# Mutating a minibinder against a Bacteroidota tetratricopeptide repeat protein

The surface this binder covered lay mostly on two helices near the N-terminus of a tetratricopeptide repeat protein from Bacteroidota. The first was largely hydrophobic, while the second mixed polar, charged and aliphatic side chains. The 94-residue binder met them chiefly with its third and fourth helices.

Target sequence, possibly a single domain: MKSSIQILALTALQLMFIHSFAQDWQYYDSLSVQNQLNNEWDAAIENAEKALQLVEEKFGVNDTTYANACYVLGLIYRKIGDYKLAKEYYSKTKVIRENLLGKENHSYAEICNGLALLN

Starting binder: MSEEEKARRLAEAAAELVEKLEKEGVLSEELAKRYGERVRKIGEEEKLSPSFTAQTLFILLLKQGQERAAERGDKELAQRIYEFAKSLALKLLD

Predicted complex (target, then binder):
């Protein structure tokens, strides 16, 4: 049985999709978050990969938005235990964040900690 | 407590969080931890699973962020709230 809170949450999600939160890639990025929250890991990967593709097409690979999309895939693979793929995506994220943001940036520190936890 | 009242409590928590983010402009581990604890406590009182509680908070924060961005014409605020809501929701499951 669904509560009013559950119904409110589903209604808000549908309204967000109907009104278009922002860009095509953000639609798939938000779906991948919902998939992760529901333990739907195959769908999470599919939607995160679609978001990554769209971000690459729009912004290119030397871009912090692209690095963030890589990071999402790294998180998903870490959660399901594929540490090889998680490390590959985290390493991509690290290189881009270092080049664009520098080693003293908080986002760079975040990915360094993530890589350390994989080892 | 009615179902509408339960929904209002969560929405009020989301609105307060958006106001703090707007005023302070800083996404901190301490803010995330405080609001994570508050949200978890509400979810326990309403007998909701941690997964559903996190999903509900994520959606409410997106809604509040979209409304605030529309009121102010500030798309960067909406993006900051989006990234914070995503980070908070995923951390509540860890």
């Amino acid at each position: 049985m669904k509560s009013s809170i559950q119904i409110l949450a589903l209604t808000a999600l549908q309204l967000m999709f109907i009104h278009s939160f922002a860009q095509d890639w953000q639609y798939y990025d938000s779906l991948s978050v919902q998939n992760q929250l529901n333990n739907e890991w195959d769908a999470a990967i599919e939607n995160a990969e679609k978001a990554l593709q769209l971000v690459e097409e729009k912004f290119g690979v030397n871009d912090t938005t692209y690095a963030n999309a890589c990071y999402v895939l790294g998180l998903i693979y870490r959660k399901i235990g594929d540490y090889k793929l998680a490390k590959e995506y985290y390493s991509k994220t690290k290189v881009i964040r270092e080049n664009l943001l520098g080693k003293e940036n908080h986002s760079y520190a975040e990915i360094c900690n993530g890589l350390a936890l994989l080892n | 407590m009615s179902e509408e009242e339960k929904a209002r409590r969560l929405a009020e928590a989301a609105a307060e969080l958006v106001e703090k983010l707007e005023k302070e402009g800083v996404l901190s581990e301490e803010l995330a931890k405080r609001y994570g604890e508050r949200v978890r406590k509400i979810g326990e009182e309403e007998k909701l699973s941690p997964s559903f509680t996190a999903q509900t908070l994520f959606i409410l924060l997106l809604k509040q962020g979209q409304e605030r961005a529309a009121e102010r014409g500030d798309k960067e605020l909406a993006q900051r709230i989006y990234e914070f809501a995503k980070s908070l929701a995923l951390k509540l499951l860890d």

All structures and binding outcomes here were predicted, and none was measured. At each step, a script mutated the baseline, the best design up to that point.

## Step 1

Predicted affinity after E to R at position 3 and L to Q at position 62 stood below the baseline's. Binder E3 had only grazed target S3, whereas L62 had rested against target F21. The variant could not be placed reliably. A polar amide beside an aromatic ring was a plausible liability, but the two mutations could not be separated.

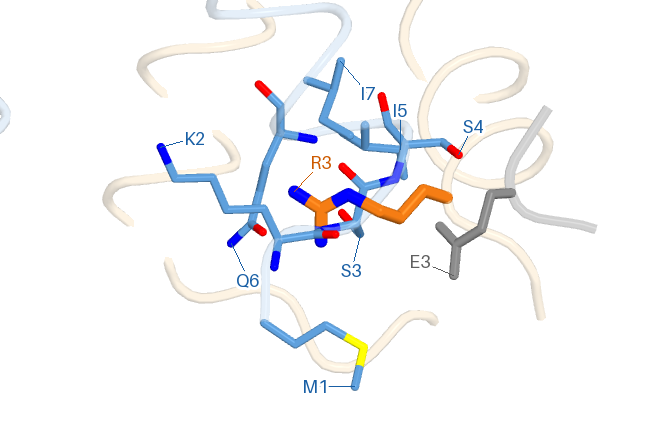
E to R at position 3, overlaid on the earlier pose near target S3, I5 and Q6, with the old side chain gray, the new one orange and target residues blue. Each close-up shows one of several predicted models, with close polar atoms joined by dashes; the text goes by what most predictions agree on, which may be fewer bonds.

## Step 2

With Q to N at position 79 and K to R at position 86, modelled engagement faded sharply. Binder Q79 had hydrogen-bonded to target Q26, and K86 had formed a salt bridge with target D29 while lying against V33. No dependable pose emerged. Both swaps kept the chemistry, so the shorter amide or the bulkier guanidinium may have been a poor geometric fit.

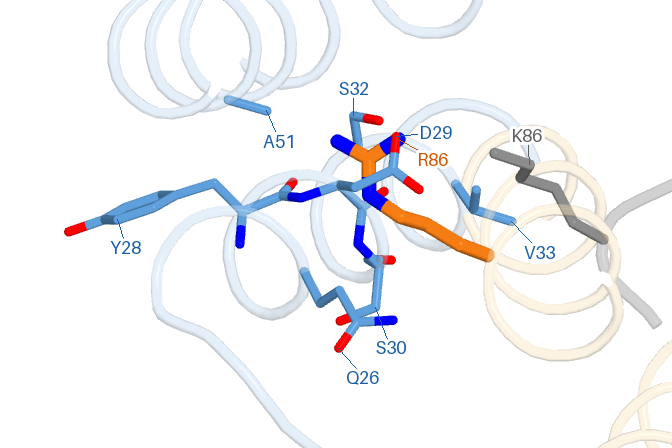
K to R at position 86, overlaid on the earlier pose near target D29 and V33.

## Step 3

Computationally, the binder carrying K to M at both positions 6 and 86 bound far less favorably than the baseline. Its placement was uncertain. Binder K6 had made no lasting contact, which put suspicion on position 86: methionine could mimic lysine's aliphatic stem against target V33, but could not pair with the charge of D29.

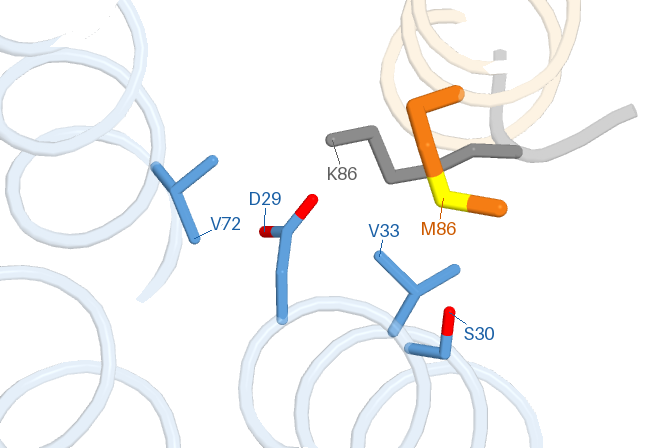
K to M at position 86, with target D29, S30, V33 and V72.

## Step 4

In this model, K to F at position 6 and Y to V at position 82 left the binder much worse at binding. Binder Y82 had touched target F21 and hydrogen-bonded to D29 and the S30 backbone. Valine has neither the reach nor the hydroxyl for that, making it the likelier cause, although the variant gave no trustworthy structure to check.

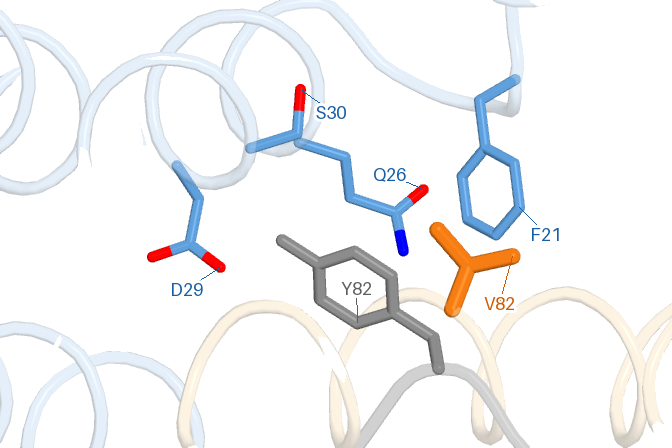
Y to V at position 82, overlaid on the earlier pose near target F21, D29 and S30.

## Step 5

Predicted affinity after E to S at position 3 and A to G at position 89 fell far below the baseline's. Binder E3 and A89 had merely brushed target S3 and L37, respectively, and the variant's pose was unresolved. Such light contacts did not explain the drop, though glycine may have destabilized the binder's fourth helix.

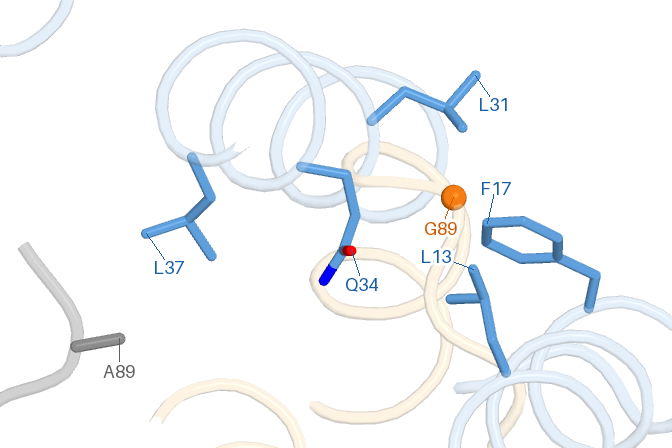
A to G at position 89, overlaid on the earlier pose near target Q34 and L37.

## Step 6

With Q to Y at position 55 and Y to H at position 82, computed engagement weakened greatly. Binder Q55 had sat lightly against target Q34, L37 and N38. No reliable arrangement was found. Tyrosine may have crowded that site, or histidine may have been too short to reproduce binder Y82's hydrogen bonds.

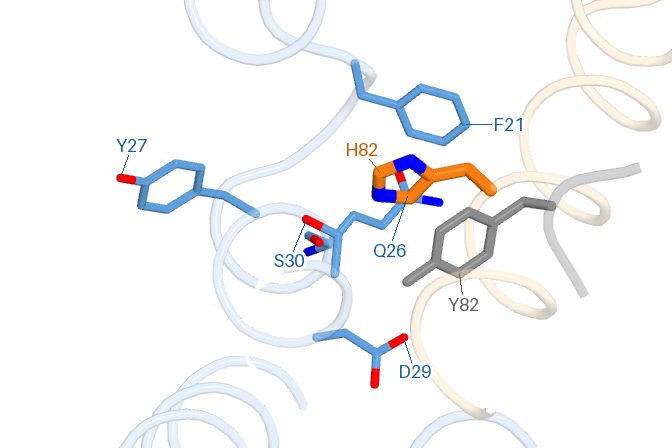
Y to H at position 82, overlaid on the earlier pose near target F21, D29 and S30.

## Step 7

Computationally, the binder carrying L to F at position 27 and L to I at position 62 bound more favorably, and it became the baseline. Binder position 27, in a loop, made no steady contact before or after. I62 kept leucine's contact with target F21 and added F17, suggesting that its branching suited this aromatic pair. Elsewhere, binder E3 met target I5, A54 met target L37, and S51 gained a hydrogen bond to target N38. Neither mutation was tested alone.

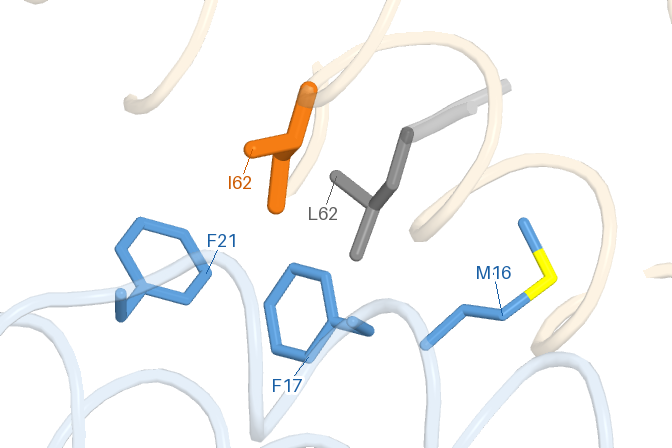
L to I at position 62, with target M16, F17 and F21.

## Step 8

On the new baseline, Q to Y at position 55 and Y to H at position 82 again left the modelled binder much worse at binding. Binder Q55 had by now settled against target L10 and L37, hydrogen-bonding to Q14 and N38, while Y82 still bonded to target D29 and the S30 backbone. The variant could not be docked with confidence, plausibly because both polar networks were disturbed.

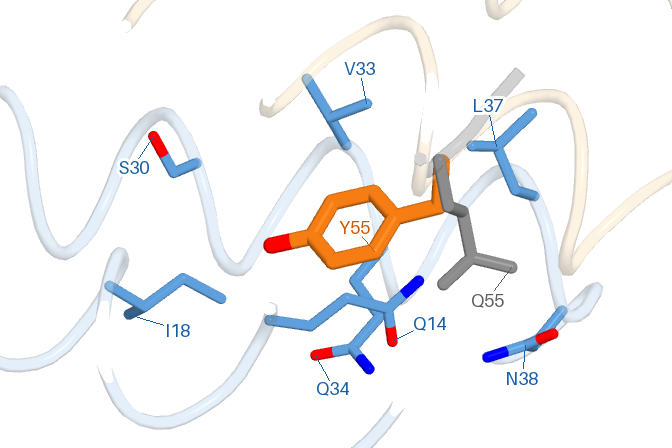
Q to Y at position 55, with target Q14, Q34, L37 and N38.

## Step 9

Predicted affinity after I to L at position 59 and Q to L at position 79 rose above the baseline's, and both were carried forward. Binder L59 touched target L13, Q14 and F17, as isoleucine had. L79 gave up the hydrogen bond to target Q26 but stayed against W25, whose indole suits a nonpolar neighbor. Binder E3 also gained a hydrogen bond to target Q6, F52 reached target K2, and Y82 met target F21. Either mutation could have driven the gain.

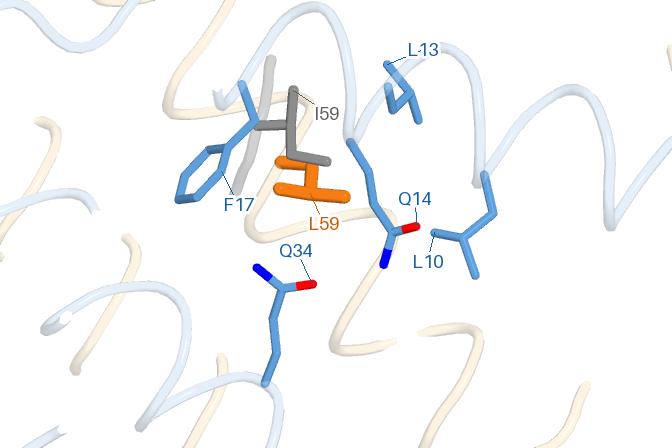
I to L at position 59, with target L13, Q14 and F17.

## Step 10

With Q to Y at position 66 and E to N at position 83, predicted engagement faded. Binder position 66 traded a hydrogen bond to target S20 for one to Q26, with the new ring against F21 and Q26. N83 removed a negative charge near target D29 but nearly lost touch with N68. Contacts from binder F52, F58 and Y82 to target K2, Q34 and W25, respectively, disappeared, perhaps outweighing the local gains.

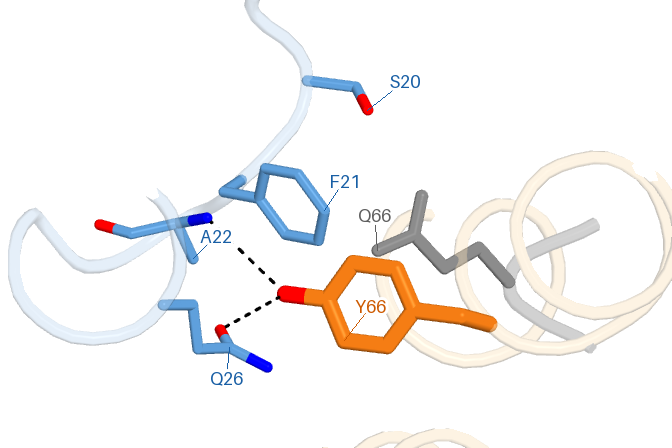
Q to Y at position 66, with target S20, F21 and Q26.

## Step 11

Computationally, the binder carrying E to W at position 4 and S to W at position 51 bound less favorably. Binder position 4, previously out of contact, only skimmed target A9. S51 had hydrogen-bonded to target N38 and the L37 backbone, whereas W51 simply leaned on N38. Binder E3's bond to target Q6 and F52's contact with target K2 also vanished. Bulk was apparently a poor substitute for a well-placed hydroxyl.

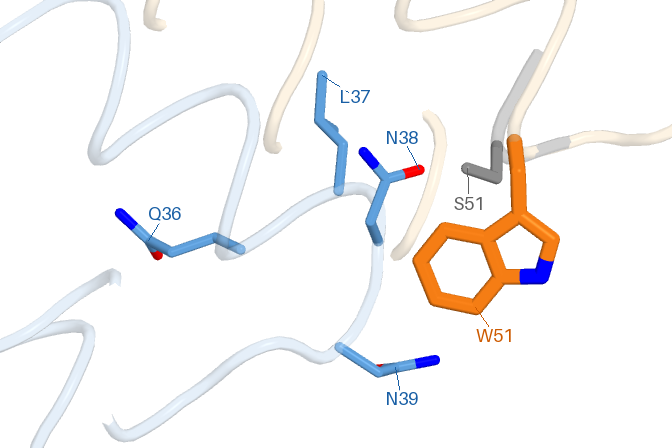
S to W at position 51, with target L37 and N38.

## Step 12

In this model, E to D at position 3 and L to I at position 59 left the binder worse at binding. Binder D3 still touched target Q6 but lost the hydrogen bond, along with target S3 and I5. I59 kept only target Q14, losing L13 and F17, and binder E29 came near the like-charged target E110. Isoleucine had reached all of leucine's partners before step 9, so its shape alone probably did not explain the loss.

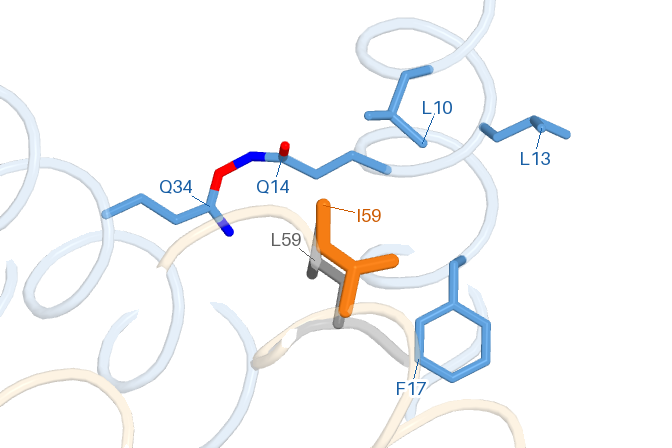
L to I at position 59, with target L13, Q14 and F17.

## Step 13

Predicted affinity after S to W at position 49 and F to L at position 58 stood far below the baseline's. Binder W49 made firmer contact with target K2 than serine had. However, F58 had covered target S30, V33 and Q34, and leucine held none of them. Binder S51's hydrogen bonds and L90's contact with target Q36 went too, suggesting that the ring had helped seat the surrounding interface.

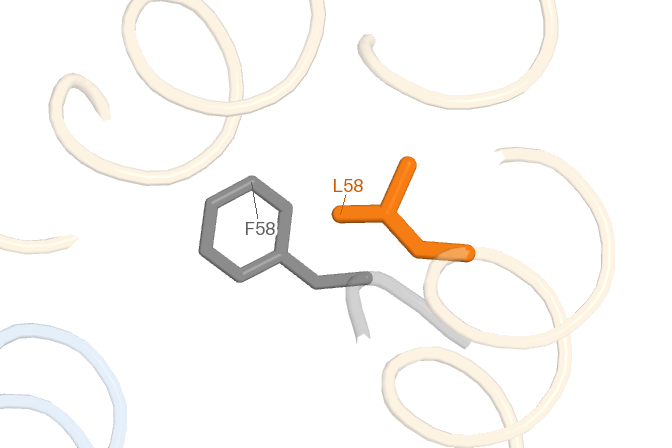
F to L at position 58, with the old binder overlaid on the new pose and no target residue close enough to draw.

## Step 14

With E to D at position 22 and L to F at position 57, predicted engagement intensified, and this variant became the baseline. Neither binder position touched the target steadily, before or after. The new contact was between binder F27 and target H106. A small internal rearrangement was conceivable, but the contacts offered no direct explanation.

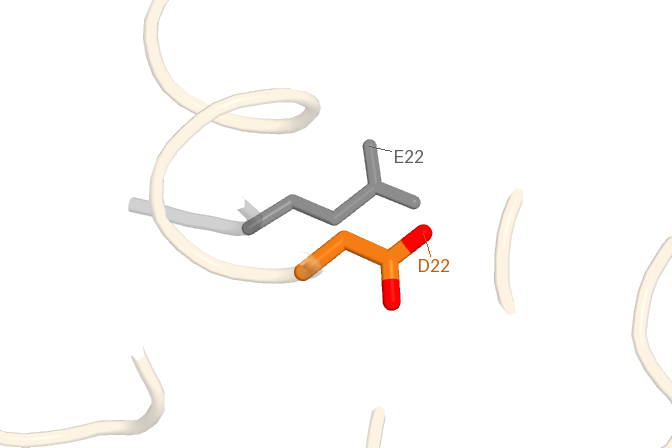
E to D at position 22, with no target residue close enough to draw.

## Step 15

Computationally, the binder carrying K to E at position 20 and Y to W at position 35 bound comparably to the baseline, which was retained. Both binder positions stayed clear of the target. Binder F27 lost its contact with target H106, so that contact probably contributed little.

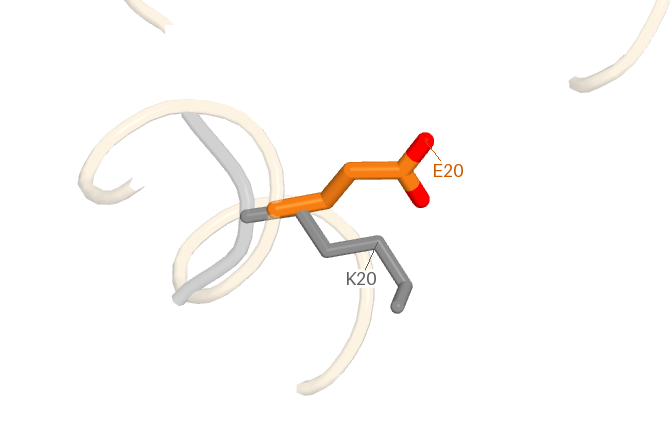
K to E at position 20, with no target residue close enough to draw.

## Step 16

In this model, L to V at position 59 and I to L at position 62 left the binder far worse at binding. Binder V59 lost target L13 and F17, keeping only Q14, while L62 kept target F17 but lost F21. Binder L60, K63 and Y82 also parted from target L13, M16 and S30, respectively. Together, the smaller valine and differently branched leucine seemed to loosen the fit against the hydrophobic helix.

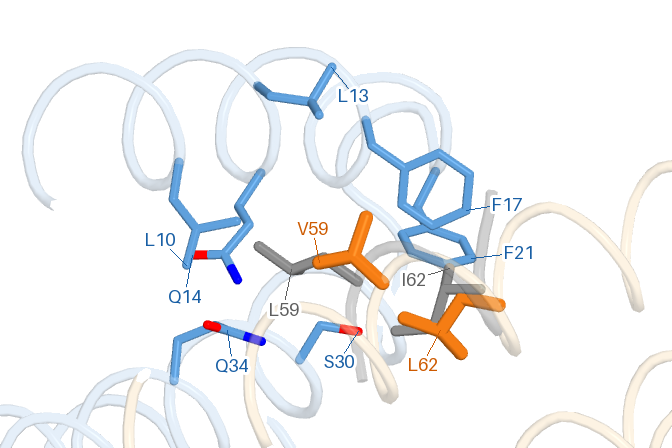
L to V at position 59 and I to L at position 62, with target L13, Q14, F17 and F21.

## Step 17

Predicted affinity after Q to A at position 64 and K to P at position 75 stood level with the baseline's, and neither was kept. Neither the old nor the new side chains held any target contact, which probably explained why even proline was tolerated.

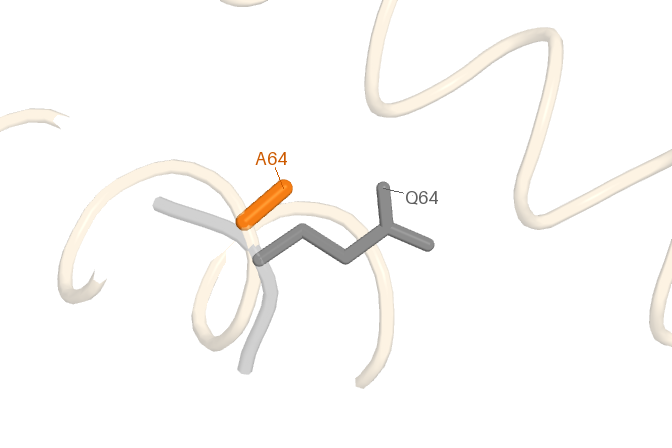
Q to A at position 64, with no target residue close enough to draw.

## Step 18

With Q to L at position 55 and Y to H at position 82, predicted engagement faded steeply. Binder L55 still touched target Q34 and L37 but lost L10 and the hydrogen bonds to Q14 and N38. H82 stayed against target W25 and Q26 and bonded to D29, but lost S30. The pose shifted, bringing binder E83 near the like-charged target D29 and breaking binder S51's bond to the target L37 backbone. The lost hydrogen bonds were a likely cause, though neither mutation was isolated.

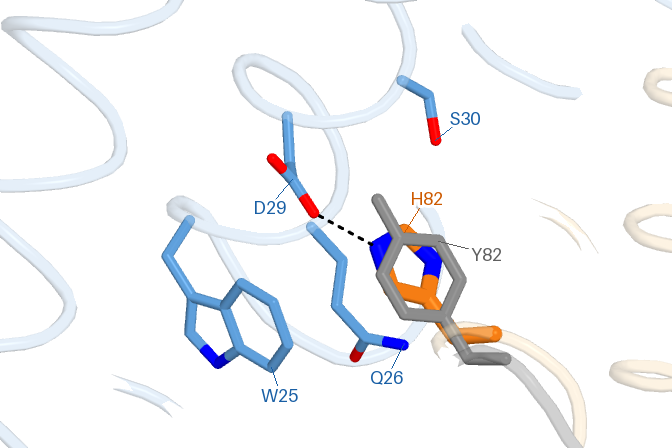
Y to H at position 82, with target W25, Q26, D29 and S30.

## What the predictions favor

The best design came from step 14 and had a confidently modelled interface, with predicted binding far better than the start's. It carried binder residues D22, F27, F57, L59, I62 and L79.

Final binder: MSEEEKARRLAEAAAELVEKLDKEGVFSEELAKRYGERVRKIGEEEKLSPSFTAQTFFLLLIKQGQERAAERGDKELALRIYEFAKSLALKLLD

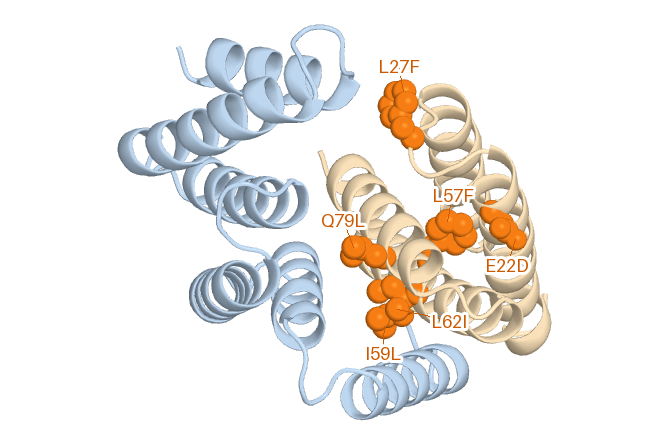
The final complex, with the target pale blue, the binder pale orange and side chains that differ from the start as orange spheres.

Because mutations came in pairs, individual preferences remained inferences. The predictions favored aliphatic side chains on the target's hydrophobic surface: binder L59 against target L13 and F17, I62 against target F17 and F21, and L79 against target W25. They also favored an aromatic ring at binder position 58, across target S30, V33 and Q34.

The polar sites appeared to need precise reach. The favored set was binder E3 for target Q6, S51 for the target L37 backbone, Q55 for target Q14 and N38, Y82 for target D29 and the S30 backbone, and K86 for the charge of target D29. Binder F52, L90, L93 and D94, the last salt-bridged to target R78 and K79, also contributed contacts but were never varied.

The predictions argued against shrinking binder positions 58, 59 or 82, adding bulk at 51, replacing Q55 or K86, and making 62 polar. Even conservative swaps at these interface sites warranted caution.